# Reshaping a minibinder against flavodoxin

The target was flavodoxin: MDKIAVIYYSLKGETIAPGMKIVNLEKGHTAVAAEFVQKAVGGELIELDTIKTYLKDHMKMIYEAKEELENGIRPELKKYPDIREYHIIFLGFPNWWNTLPMSVVEFLKHCQWQGKKIIPFVTSGGSGFGRSLEDIKKYCPGAEVSEGRAFLGHLVETSEAEIEEWAKQCLK

The starting binder was: QFLWIPIMDVMALSLAELRKYARAYRREVDSFPPDDESKNARVARGQLHIILDRVKEHERELRQ

A model of the two together, with the target as the first chain:
Amino acid sequence: MDKIAVIYYSLKGETIAPGMKIVNLEKGHTAVAAEFVQKAVGGELIELDTIKTYLKDHMKMIYEAKEELENGIRPELKKYPDIREYHIIFLGFPNWWNTLPMSVVEFLKHCQWQGKKIIPFVTSGGSGFGRSLEDIKKYCPGAEVSEGRAFLGHLVETSEAEIEEWAKQCLK
Amino acid sequence: QFLWIPIMDVMALSLAELRKYARAYRREVDSFPPDDESKNARVARGQLHIILDRVKEHERELRQ
Repeated sequence: MDKIAVIYYSLKGETIAPGMKIVNLEKGHTAVAAEFVQKAVGGELIELDTIKTYLKDHMKMIYEAKEELENGIRPELKKYPDIREYHIIFLGFPNWWNTLPMSVVEFLKHCQWQGKKIIPFVTSGGSGFGRSLEDIKKYCPGAEVSEGRAFLGHLVETSEAEIEEWAKQCLK
Repeated sequence: QFLWIPIMDVMALSLAELRKYARAYRREVDSFPPDDESKNARVARGQLHIILDRVKEHERELRQ
């Protein structure tokens, strides 16, 4: 039986919700989705966390994220998970500017992916993966990258059954 | 139908969709006095600015 990890990056705090409402998330949308995935498939649940703290003001944070992407700046992680024992990795992230956050890119570039399967899941406002699947394939040579699944971030808390069913189907 | 989008999703929108959101966001911005410096007013203006910039980029791409 293959060893499974659910590895994700998620940002909590200030965001803009439907109706252009400023809200404060106690738990990021991707974190909620990742916990449901792990509940369904088991394995190790691992959060990627950056040493830096992204700017608290949401409008400032989105430009900080854009600068990282445009300049190839990968923020340093507090811990770099050892994935050598995992064959199947569910990889969760929000869609930032049509791709994955540069913090996730930092994680991907510190791993050896030959012979591993990556099952991505993304949270977004409706844009889905953008370029992120293409980018994951570029950063993870030798991995099998599945089509994965996109979830609406603002609905993940009421989507447990959908997320769990999808995650289980990925293992059949 | 939502007339709102997380602003980092704008890259995936067609020009028609962008223009639809631009009209909705402009109505929101116009609901604030021009000198309103509240956080809600600043967020609305910032989000509209990003959408309008994307519209201009998309129009330029279509001309090429």

Every structure and binding outcome here was computed, and none was measured.

## The binder's N-terminal loop

The first candidate, Trp4Tyr, was predicted to impair binding severely. The binder's tryptophan had rested on target Ala17, Pro18 and Met20 and hydrogen-bonded to the Ala17 backbone. With tyrosine, the binder could not be placed reliably, so the contacts offered no explanation. The starting design remained the reference, the best design so far.

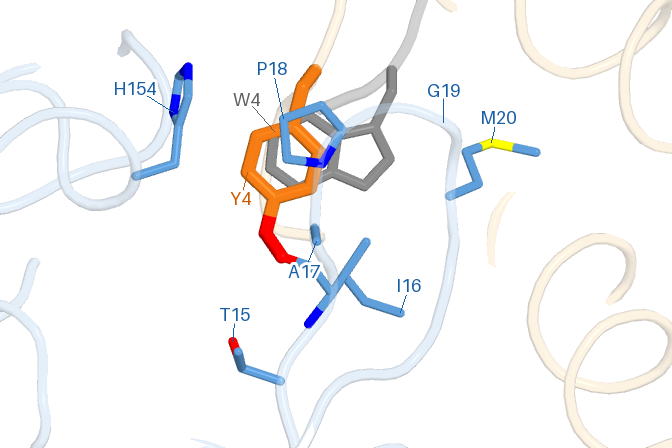
Trp4Tyr, with the old side chain in gray, the new one in orange and target residues, including Ala17, Pro18 and Met20, in blue. Here and below, any dashes link polar atoms that lie close in one sampled model; some don't hold up in repeat predictions, and the text doesn't count them.

Further along the loop, Ile7Leu was computed to be unfavorable. Isoleucine had touched Ile62 on a target helix. Leucine merely moves a branch of the side chain, so shape may have mattered, but the modelled complex was too uncertain to tell.

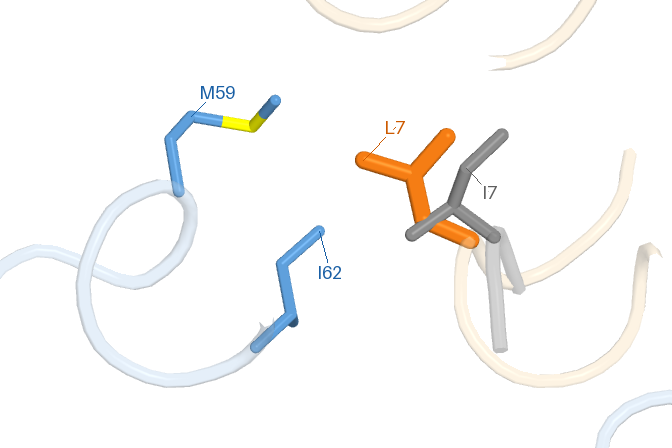
Ile7Leu beside target Met59 and Ile62.

Met8Phe left predicted binding about the same and was not kept. Methionine had lain against target Ile62, Trp96 and Trp97. The ring preserved those contacts and reached target Met61 and Ala65, while binder Lys39 gained a salt bridge to target Asp57. Evidently there was room here, but no reward for filling it.

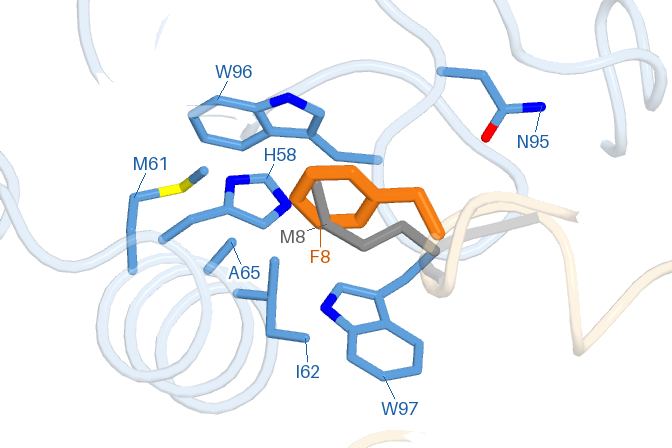
Met8Phe among target Met61, Ile62, Ala65, Trp96 and Trp97.

## The face of the binder's second helix

Gln47Tyr was predicted to improve binding. Where glutamine had touched only target Met59, tyrosine also met Ile16, Met20 and His58, and hydrogen-bonded to that histidine. A broad ring with a polar tip plausibly suited this largely hydrophobic patch. Elsewhere, binder Trp4 traded target Met20 for His154, and binder Val10 reached target Trp97. This candidate became the reference.

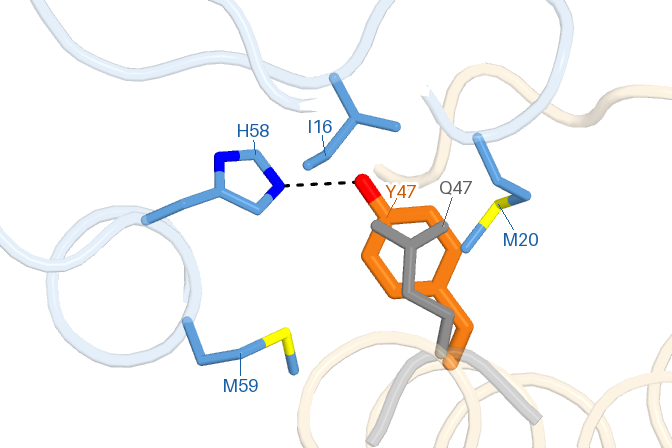
Gln47Tyr with target Ile16, Met20, His58 and Met59.

One helical turn earlier, Val43Met was computed to be strongly unfavorable. Valine had sat against target Ile16, Met20 and Met59. Methionine exchanged the Met20 contact for target Ile22, and binder Tyr47 lost Met20 too. The longer chain may have disturbed its neighbor's fit.

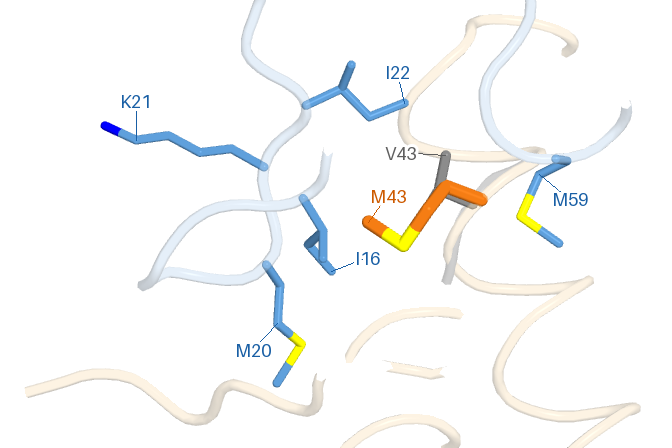
Val43Met near target Ile16, Met20, Ile22 and Met59.

The next mutation, Ile50Leu, was predicted to impair binding. Both side chains leaned on target Tyr63 and Trp97, so the contacts alone did not account for the difference.

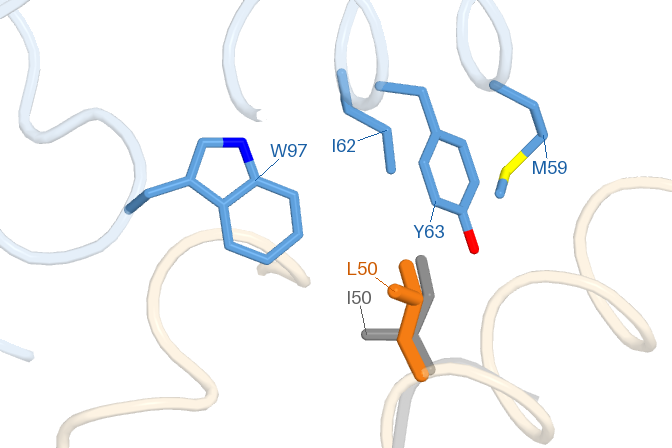
Ile50Leu facing target Tyr63 and Trp97.

## Across the loop and the second helix

Back in the loop, Trp4Met was computed to be unfavorable. Methionine held on to target Pro18 and found Ile16 and Met20, but gave up His154 and Ala17, including the backbone hydrogen bond. Its new hydrophobic contacts apparently did not repay those losses.

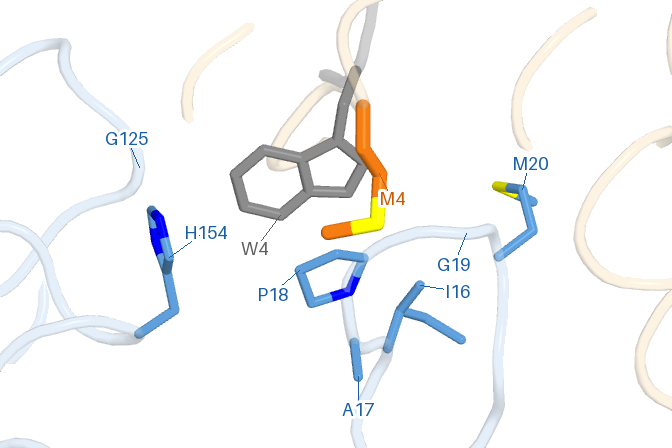
Trp4Met alongside target Ile16, Ala17, Pro18, Met20 and His154.

On the helix, Ile50Phe was predicted to impair binding sharply. The ring still met target Tyr63 and Trp97, but binder Val10 lost Trp97, and binder Trp4 shifted from target His154 to Ile16. Perhaps the bulk displaced the loop. Taken with the leucine result, this suggested that isoleucine's particular shape mattered.

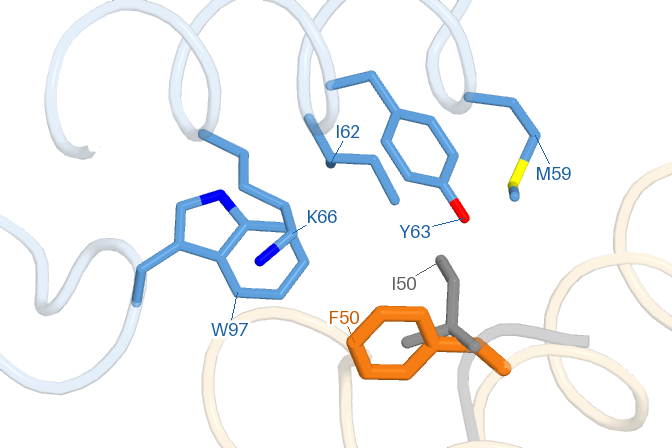
Ile50Phe with target Ile62, Tyr63, Lys66 and Trp97.

The loop mutation Pro6Thr was computed to be unfavorable. Proline had rested on target Gly125, whereas threonine touched target Ile16, and binder Asp9 lost its hydrogen bond to the backbone of target Ser127. Proline restricts backbone motion, and it may have held the loop in position for that bond.

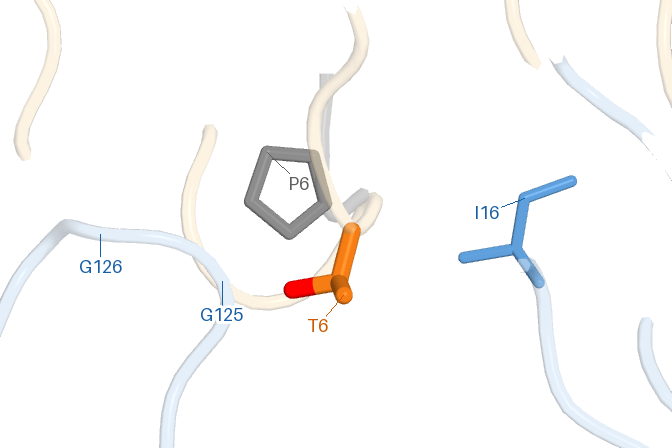
Pro6Thr near target Ile16, Gly125 and Gly126.

Ala44Val, in the second helix, was computed to be roughly neutral, and the reference stood. Alanine and valine both only grazed target Met20, which suggested a position at the margin of the interface.

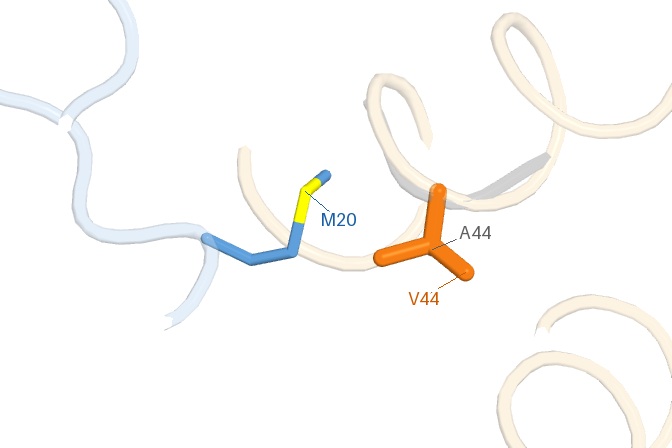
Ala44Val beside target Met20.

Trp4Thr made little difference to predicted binding and was not carried forward. Threonine kept target Pro18, lost Ala17 and His154, and hydrogen-bonded to the backbone of target Gly19 and Met20. Those bonds may have compensated for the missing ring as methionine could not. A hydroxyl alone seemed insufficient, given how tyrosine had fared in the starting design.

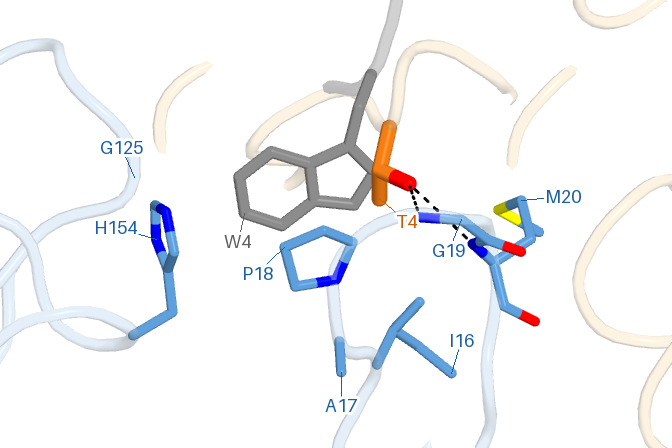
Trp4Thr with target Ala17, Pro18, Gly19, Met20 and His154.

Ile7Leu returned, now alongside binder Tyr47, and was predicted to impair binding greatly. Leucine touched target Ile62 just as isoleucine had, but binder Val10 lost target Trp97, and binder Val43 slipped from target Ile16 to Ile22. Branching close to the backbone may have helped isoleucine set the loop's shape in both settings.

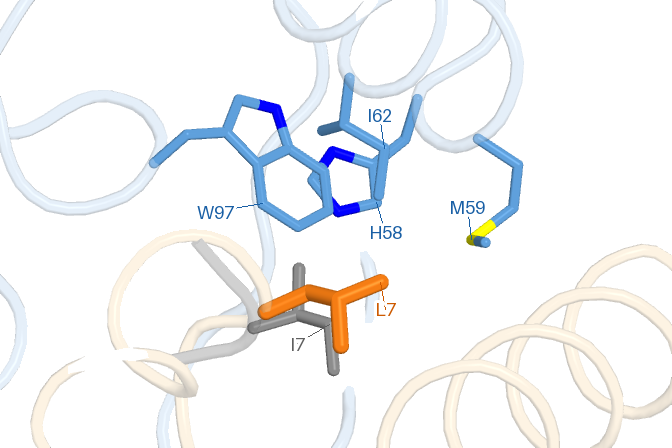
Ile7Leu among target His58, Met59, Ile62 and Trp97.

Asp9Glu, also in the loop, was computed to be favorable. Aspartate had hydrogen-bonded to the backbone of target Gly125, Gly126 and Ser127, and to the serine side chain. Glutamate kept these bonds and also reached target Asn95 and Ser124. Binder Met8 gained a backbone hydrogen bond with target Asn98, although binder Ile7 and Val10 lost their target contacts. Backbone amides are good partners for a carboxylate, and the extra methylene may have let the loop settle while the acid stayed engaged. The reference now carried both Gln47Tyr and Asp9Glu.

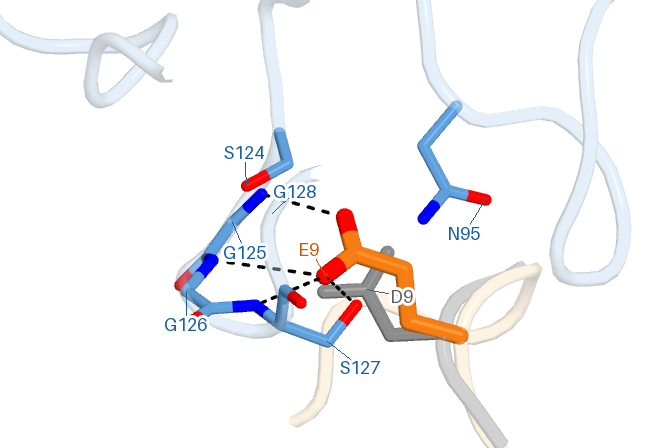
Asp9Glu with target Asn95 and the stretch from Ser124 to Gly128.

## The binder's helices near target Met59 and Met20

Gly46Ala was predicted to impair binding severely. Glycine, in the second helix, had scarcely brushed target Met59 and Tyr63. Alanine pressed on Met59, while binder Arg42 lost a salt bridge to target Asp57 and binder Trp4 lost target His154. Alanine usually stabilizes a helix, but here even a methyl group may have prevented a close approach.

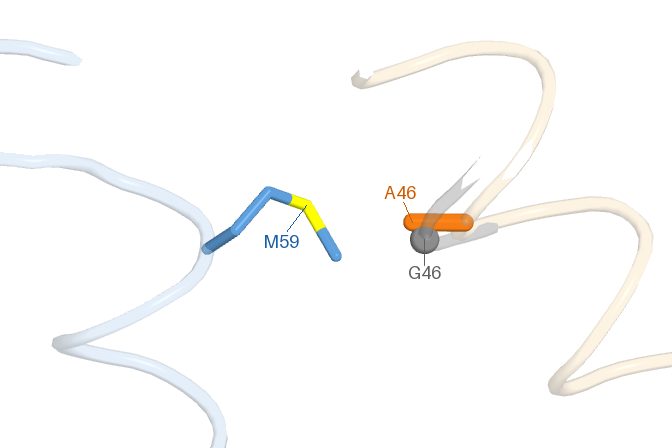
Gly46Ala opposite target Met59.

On the same helix, Val43Ala was computed to be highly unfavorable. Alanine retained target Met59 but no longer reached Ile16 or Met20, probably leaving a gap. Since methionine had also fared badly, the site appeared to need a side chain of intermediate size.

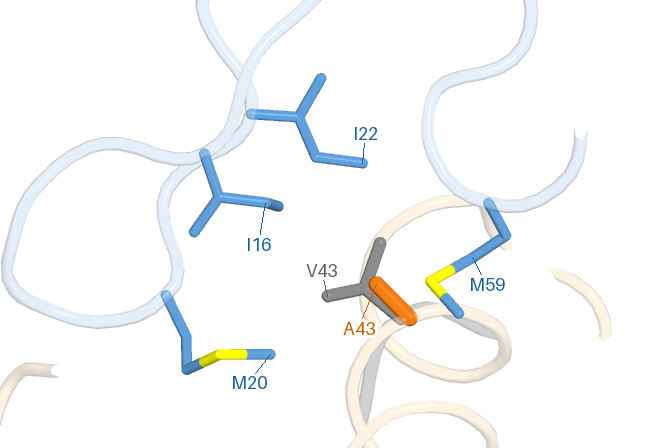
Val43Ala with target Ile16, Met20, Ile22 and Met59.

In the first helix, Glu28Tyr was predicted to improve binding. Glutamate had made no lasting target contact in the reference. Tyrosine settled on target Met20, and binder Ile7 regained target Ile62. Aromatic rings pair well with methionine, which probably made tyrosine a better partner than a charged acid. The mutation was kept.

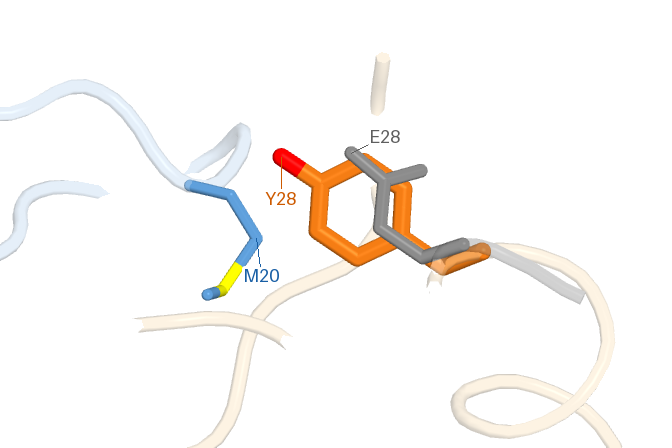
Glu28Tyr next to target Met20.

## The whole interface

The best design combined Asp9Glu, Glu28Tyr and Gln47Tyr, and was predicted to bind far better than the starting one.

Its sequence was: QFLWIPIMEVMALSLAELRKYARAYRRYVDSFPPDDESKNARVARGYLHIILDRVKEHERELRQ

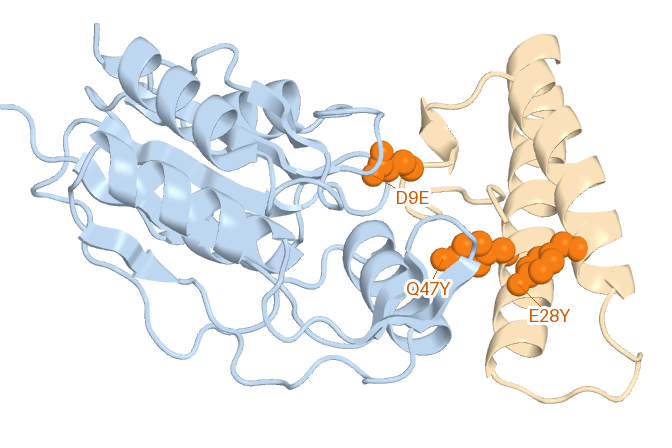
The final complex, with the target in pale blue, the binder in pale orange and the side chains from Asp9Glu, Glu28Tyr and Gln47Tyr as orange spheres.

So what did this flavodoxin want from a binder? In the binder's loop, the predictions favored glutamate at position 9, bonded to the target backbone from Gly125 to Ser127, supported by proline at 6 and isoleucine at 7. Position 8 accepted methionine or phenylalanine against target Trp96 and Trp97. Position 4 did best with tryptophan or threonine, both of which hydrogen-bonded to target backbone.

On the binder's helices, they favored tyrosine at 47, reaching target His58, and tyrosine at 28, against target Met20. The fit nearby appeared exacting, with valine preferred at 43, glycine at 46 and isoleucine at 50.

The predictions argued against tyrosine or methionine at binder position 4, threonine at 6, leucine at 7 or 50, resizing 43, and adding bulk at 46 or 50. Even chemically conservative mutations were computed to be costly where shape seemed to matter.